Minibinder against ribosomal silencing factor RsfS

The target is ribosomal silencing factor RsfS; the sequence shown may be a single domain of it.

Target sequence: MQNEELVQLAVAALEDMKAKDITVIDVRGKTSVTDFMVIASGTSSRHVKSLADNVLEKVKEQGVRPIGSEGLDSGEWALLDLGDVVVHAMQVATRQFYDLERLWQGAEQSRAQHGGTQGYEPPDFDKE

Starting binder sequence: DEIEEDIRELERELSRLLNIFKILEYALEFAFEAFEEAKESEDPDGDGEEEAEEILRFIIEMIEKFIERMYSIYQRVEAIIERIERQ

The structures and the binding outcomes on this page are all computed, and no laboratory affinity measurement backs any of them.

Each round changes the parent sequence, meaning the strongest predicted design so far, which at first is the starting binder. Round 1 combines p.Glu37Asn and p.Glu68Lys. Glu37, on the binder's first helix, only grazes the target's Lys30, while Glu68, on the second, rests against the target's Phe97. The modelled interaction is essentially unchanged, so the parent sequence stays. Asn37 now hydrogen-bonds to the backbone of Lys30, and Lys68 has no lasting contact. Position 68 probably sits at a tolerant edge, since losing its contact costs nothing visible.

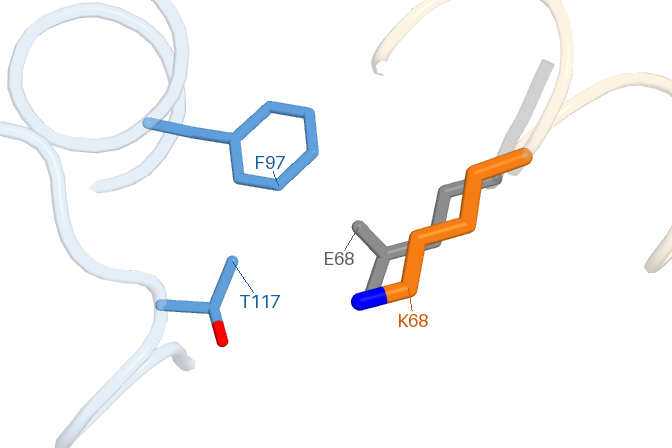
Close-up of p.Glu68Lys with the target's Phe97 and Thr117; the old side chain is gray, the new one orange and the target's residues blue. Here and below, any dashes link polar atoms that lie close in one sampled model; the discussion ignores those that don't recur across predictions.

Round 2 pairs p.Arg16Phe with p.Lys22Arg, both on helix 1. Arg16 has slight contact with the target's Ser74 and Glu76; Lys22 lies against its Glu70. The modelled interaction gets weaker, and neither substitution is kept. Phe16 does gain contacts, touching Ser74, Glu76, Pro123 and Phe125, and Arg22 stays on Glu70. More contact is evidently not enough here. One possible cost is the loss of a positive charge near Glu76.

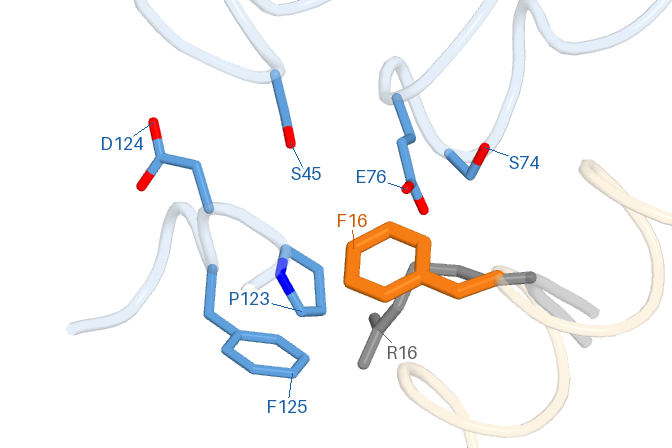
Close-up of p.Arg16Phe with the target's Ser74, Glu76, Pro123 and Phe125.

Round 3 tries p.Arg16Phe again, this time with p.Ala34Asp. Ala34 is a small helix 1 residue that just reaches the target's Lys30. This time the modelled interaction gets much weaker, and the parent sequence is retained. The model places neither new side chain reliably, so there are no new contacts to read. Asp34 could in principle attract Lys30, but any such gain doesn't rescue the pair.

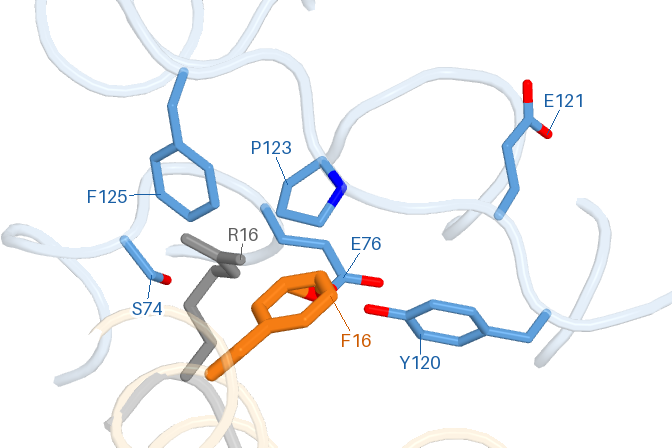
Close-up of p.Arg16Phe with the target's Ser74, Glu76, Tyr120 and Phe125.

Round 4 brings together p.Asn19His, p.Lys22Arg and p.Lys65Tyr. Asn19 hydrogen-bonds to the target's Ser74 and to the backbone of Gly71 and Trp77. Lys22 lies on Glu70. Lys65, on helix 2, hydrogen-bonds to the backbone of Phe97 and rests on Phe97 and Tyr98, though it sits near the like-charged Arg102. The modelled interaction becomes much weaker, and all three changes are dropped. The new side chains have no dependable placement. Tyr65 lacks lysine's charged, flexible end, which may matter, but the round can't separate the three effects.

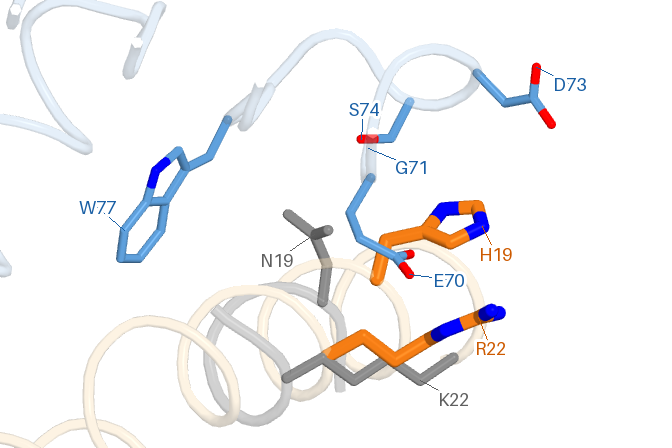
Close-up of p.Asn19His and p.Lys22Arg with the target's Glu70, Gly71, Ser74 and Trp77.

Round 5 repeats p.Asn19His and adds p.Ala34Val and p.Glu61Ile. In the parent sequence, Asn19 holds the Gly71, Ser74 and Trp77 hydrogen bonds, Ala34 just reaches Lys30, and Glu61 on helix 2 forms a salt bridge with the target's Arg102. A weaker modelled interaction results, so the parent sequence carries on. None of the replacements is placed with confidence. Isoleucine has no charge to pair with Arg102, a likely part of the loss.

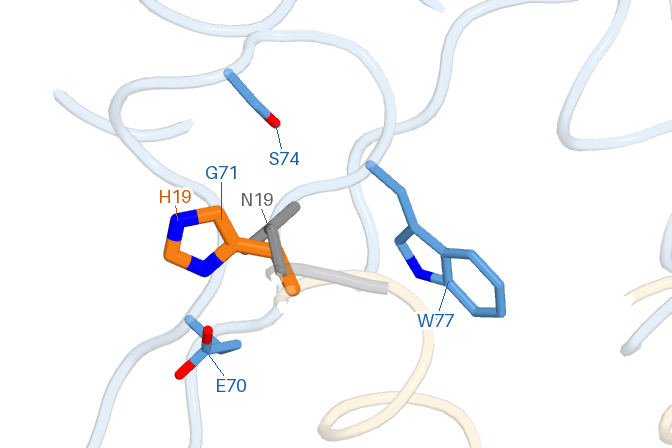
Close-up of p.Asn19His with the target's Glu70, Gly71, Ser74 and Trp77.

Round 6 makes three helix 1 substitutions: p.Ile20Arg, p.Lys22Glu and p.Ala31Ile. Ile20 nestles against the target's Trp77 and Tyr98, Lys22 against Glu70, and Ala31 comes only lightly near Leu103. The modelled interaction weakens, and the parent sequence is unchanged. The new contacts can't be read with confidence. Glu22 would place a negative charge where the lysine faced the target's own Glu70, a plausible source of repulsion.

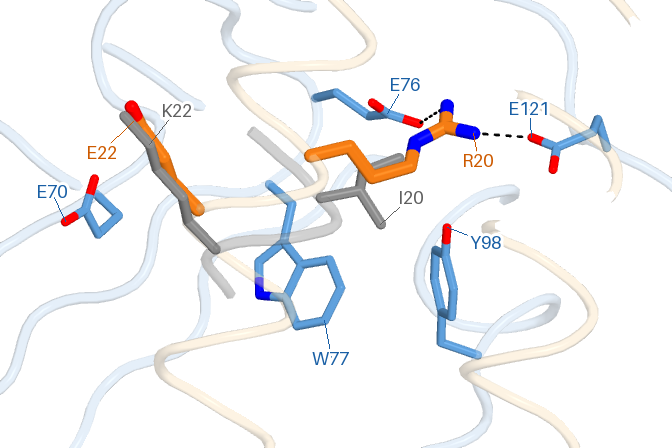
Close-up of p.Ile20Arg and p.Lys22Glu with the target's Glu70, Glu76, Trp77 and Tyr98.

Round 7 tests p.Ile23Trp together with p.Lys65Ile. Ile23 is buried among the target's Glu70, Trp77, Ala78 and Leu79, and Lys65 holds the backbone of Phe97. The modelled interaction becomes far weaker, leaving the parent sequence in place. Neither replacement settles into a trustworthy position. Tryptophan is much larger than isoleucine and may not fit the space at position 23, although the loss of Lys65 could contribute just as well.

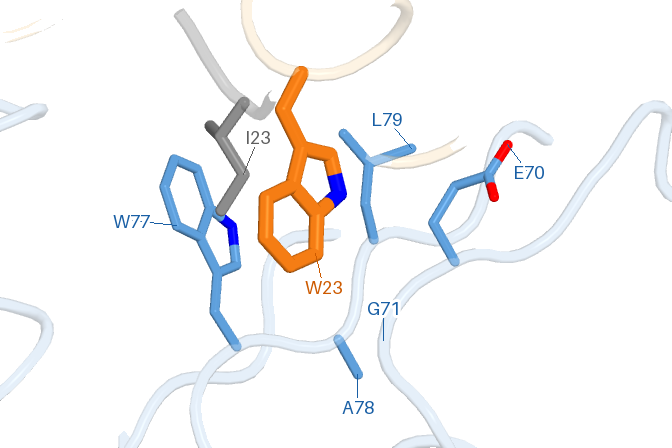
Close-up of p.Ile23Trp with the target's Glu70, Trp77, Ala78 and Leu79.

Round 8 consists of p.Tyr26Phe, p.Ala34Leu and p.Phe66Ile. Tyr26 touches the target's Leu79, Asp81 and Val86 and hydrogen-bonds to Asp81. Ala34 just reaches Lys30, and Phe66, on helix 2, has no steady contact with the target. The modelled interaction holds level, and the parent sequence remains. Phe26 rests on Glu70 and Leu79, Leu34 reaches Lys30 and Leu103, and Ile66 still touches nothing steadily. Phenylalanine lacks the hydroxyl needed for the Asp81 bond; Leu34's added contacts may offset that loss.

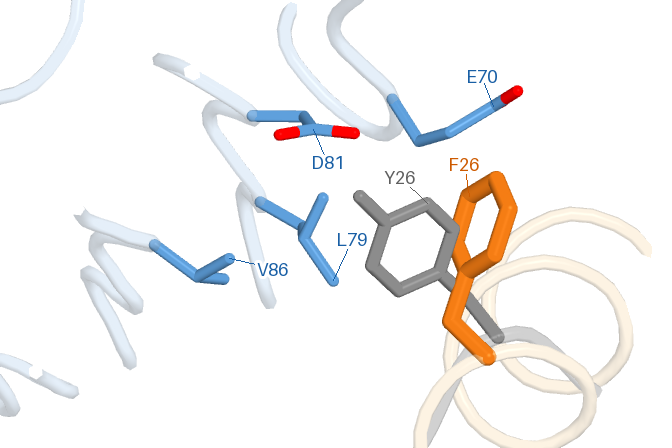
Close-up of p.Tyr26Phe with the target's Glu70, Leu79, Asp81 and Val86.

Round 9 joins p.Ile20Val, p.Leu24Phe and p.Glu37Arg. Ile20 and Leu24 both lean on the target's Trp77 and Tyr98, and Glu37 grazes Lys30. No real change appears in the modelled interaction, so nothing is carried forward. Val20 and Phe24 keep the same two partners, while Arg37 rests on Lys30 and Thr31. The likely reason for the tie is that both hydrophobic positions stay hydrophobic.

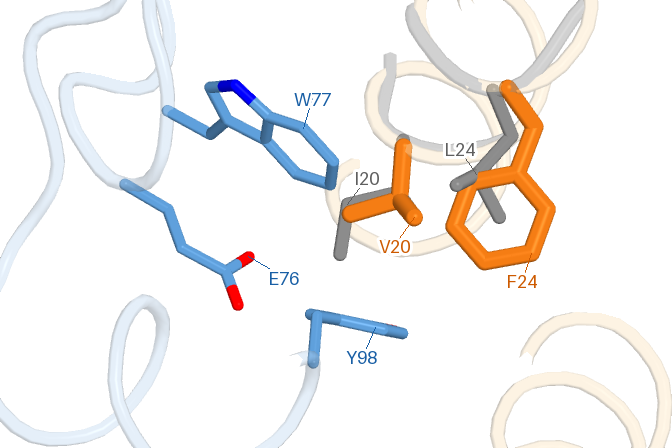
Close-up of p.Ile20Val and p.Leu24Phe with the target's Glu76, Trp77 and Tyr98.

Round 10 sets p.Arg16Gln beside p.Ile20Phe. Arg16 lightly touches Ser74 and Glu76; Ile20 covers Trp77 and Tyr98. The modelled interaction is weaker, and the parent sequence stands. Gln16 and Phe20 have the same partners as the residues they replace, but nearby contacts thin out: Asn19 loses its bond to the Trp77 backbone, Ile23 leaves Ala78 and Leu24 leaves Trp77. Perhaps the bulkier phenylalanine disturbs its neighbors.

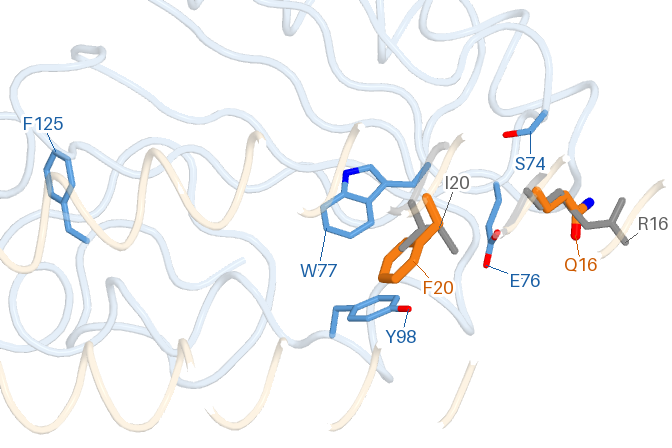
Close-up of p.Ile20Phe and p.Arg16Gln with the target's Ser74, Glu76, Trp77 and Tyr98.

Round 11 involves p.Leu24Ala and p.Glu33Gln. Leu24 sits on Trp77 and Tyr98. Glu33 hydrogen-bonds to the target's Thr31 and Ser32 and to the backbone of Ser32 and Val33. The modelled interaction weakens again, with the parent sequence kept. Neither new side chain has a reliable placement. Alanine offers much less hydrophobic surface than leucine, a likely cost, though the change at Glu33 may share the blame.

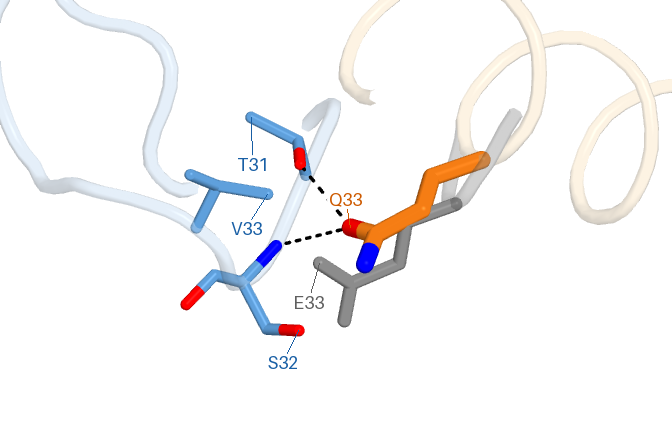
Close-up of p.Glu33Gln with the target's Thr31, Ser32 and Val33.

Round 12 puts p.Phe30Lys with p.Glu61Phe. Phe30 rests among the target's Val33, Thr34 and Trp104, while Glu61 pairs with Arg102. The modelled interaction drops sharply, and the parent sequence survives. The model gives no dependable contacts for either replacement. A charged lysine is poorly suited to the largely hydrophobic surroundings of position 30, and the Glu61 salt bridge is also lost as a possibility, so the damage may come from both.

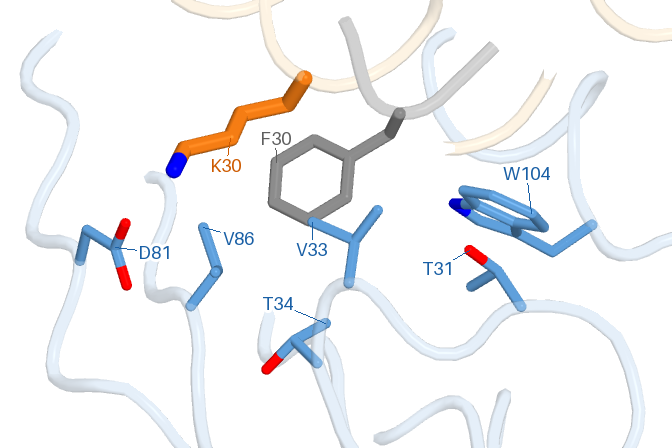
Close-up of p.Phe30Lys with the target's Val33, Thr34, Val86 and Trp104.

Round 13 contains p.Ile23Ser, p.Ser72Leu and p.Arg76Met. Ile23 lies against the target's Glu70, Trp77, Ala78 and Leu79; the binder's Ser72 and Arg76, on helix 2, have no steady contact with the target. Here the modelled interaction gets much stronger, and all three substitutions enter the parent sequence. Ser23 hydrogen-bonds to the backbone of Trp77 and still touches that residue. Leu72 and Met76 remain without steady contact. Elsewhere, Arg16 forms a salt bridge with the target's Glu76, and Tyr26 reaches Gly68 and Glu70, while Asn19 loses its bonds to Ser74 and the Trp77 backbone. Small, polar serine may suit position 23, but the contacts can't show how much each change contributes.

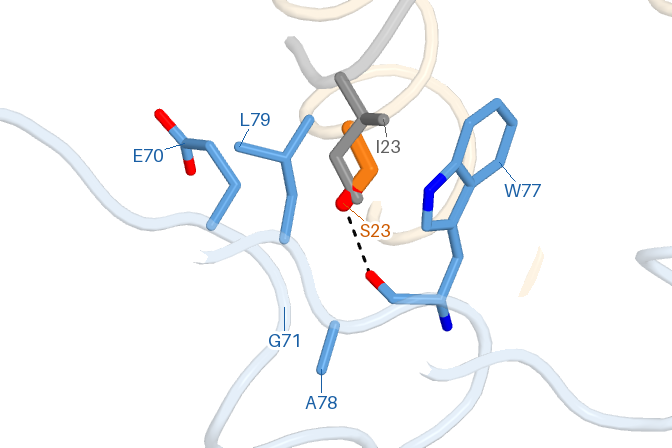
Close-up of p.Ile23Ser with the target's Glu70, Trp77, Ala78 and Leu79.

Round 14 applies p.Ile20Glu, p.Phe30Leu and p.Glu37Ser to this new parent. There Ile20 meets Glu76 and Tyr98, Phe30 touches Val33, Thr34, Met37, Val86 and Trp104, and Glu37 hydrogen-bonds to Ser32, through both side chain and backbone. The modelled interaction gets weaker, and the parent sequence is left alone. Glu20 bonds to Tyr98 but sits near the like-charged Glu76, Leu30 keeps only Val86, and Ser37 merely brushes Ser32. Leucine's smaller, non-aromatic side chain probably accounts for some of the lost contact.

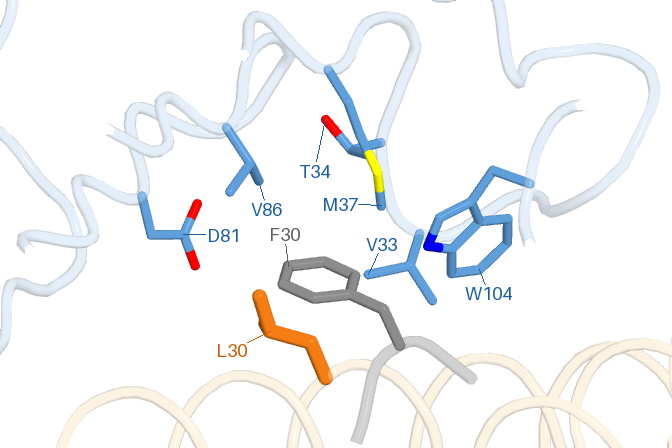
Close-up of p.Phe30Leu with the target's Val33, Met37, Val86 and Trp104.

Round 15 shortens two acidic residues on helix 2, p.Glu51Asp and p.Glu68Asp. Glu51 has no steady target contact, and Glu68 lies on Phe97. The modelled interaction comes out level, so the parent sequence is not replaced. Neither aspartate makes a steady contact. Both substitutions preserve the negative charge, which fits the small effect.

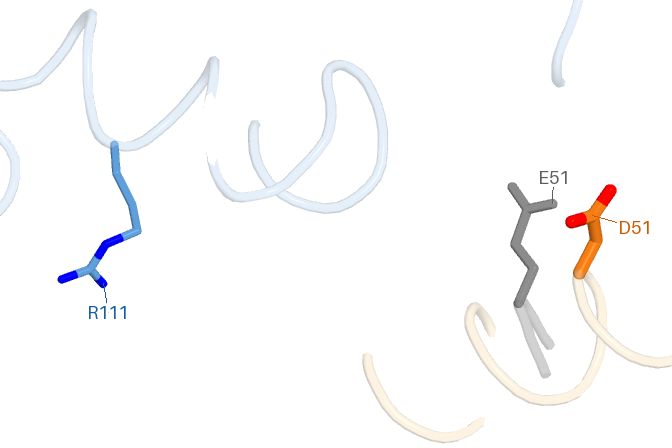
Close-up of p.Glu51Asp with the target's Arg111.

Round 16 unites p.Asn19Ala and p.Phe58Ile. Asn19 now only rests on Ser74, its earlier hydrogen bonds having gone, and Phe58 on helix 2 covers the target's Leu100, Arg102 and Leu103. The modelled interaction gets stronger, and both substitutions join the parent sequence. Ala19 barely meets Ser74, and Ile58 keeps Arg102 and Leu103. Ala31 and Met62 gain contact with Leu103, though the Arg16 salt bridge disappears. Isoleucine's smaller side chain may let those neighbors closer, but the credit can't be divided between the two changes.

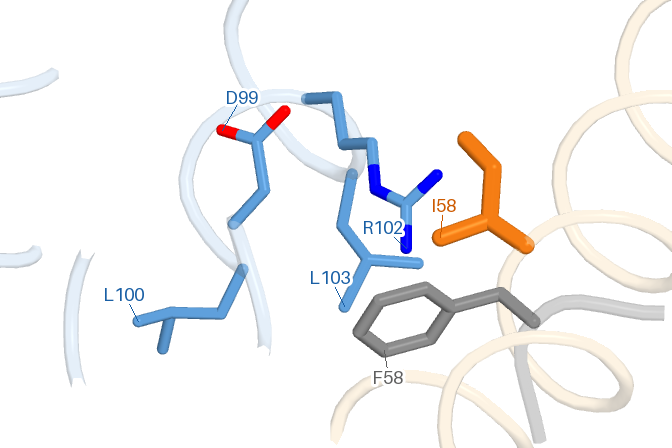
Close-up of p.Phe58Ile with the target's Leu100, Arg102 and Leu103.

The round 16 sequence is the strongest predicted design overall, far ahead of the start. It carries p.Asn19Ala, p.Ile23Ser, p.Phe58Ile, p.Ser72Leu and p.Arg76Met.

Final binder sequence: DEIEEDIRELERELSRLLAIFKSLEYALEFAFEAFEEAKESEDPDGDGEEEAEEILRIIIEMIEKFIERMYLIYQMVEAIIERIERQ

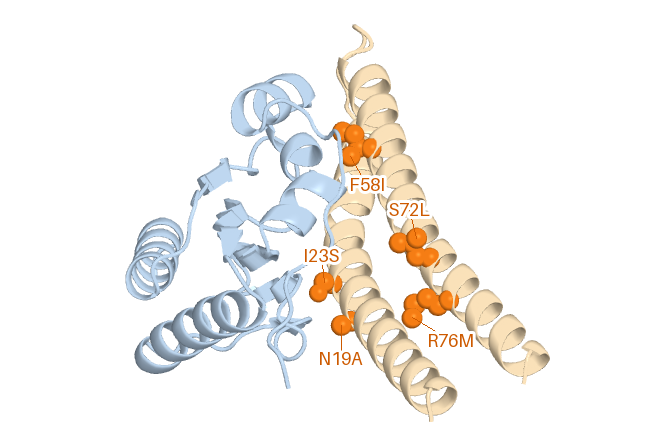
The whole final complex, with the target pale blue, the binder pale orange and the side chains that differ from the start as orange spheres.

On this target, the predictions favor a first helix with a hydrophobic face. Positions 20 and 24 lie against Trp77 and Tyr98: valine at 20 and phenylalanine at 24 are tolerated together, whereas arginine, glutamate or phenylalanine at 20, and alanine at 24, appear only in weaker combinations. Position 30 seems to want a large aromatic residue among Val33, Thr34, Met37, Val86 and Trp104; lysine and leucine both accompany losses. Position 23 appears to favor small, polar serine over bulky tryptophan, though each was tested alongside other changes.

On the second helix, the predictions favor an aliphatic residue at 58 near Leu103, a glutamate at 61 to pair with Arg102, and a lysine at 65 to hold the backbone of Phe97. Every replacement tried at 61 or 65 belongs to a weaker design, always with other substitutions present. Position 68 is forgiving, and 37 accepts asparagine or arginine. What to avoid, with the same caution, is negative charge near the target's Glu70 and Glu76, charge in the hydrophobic pocket around position 30, and added bulk at 16 or 20 merely because it creates more contact.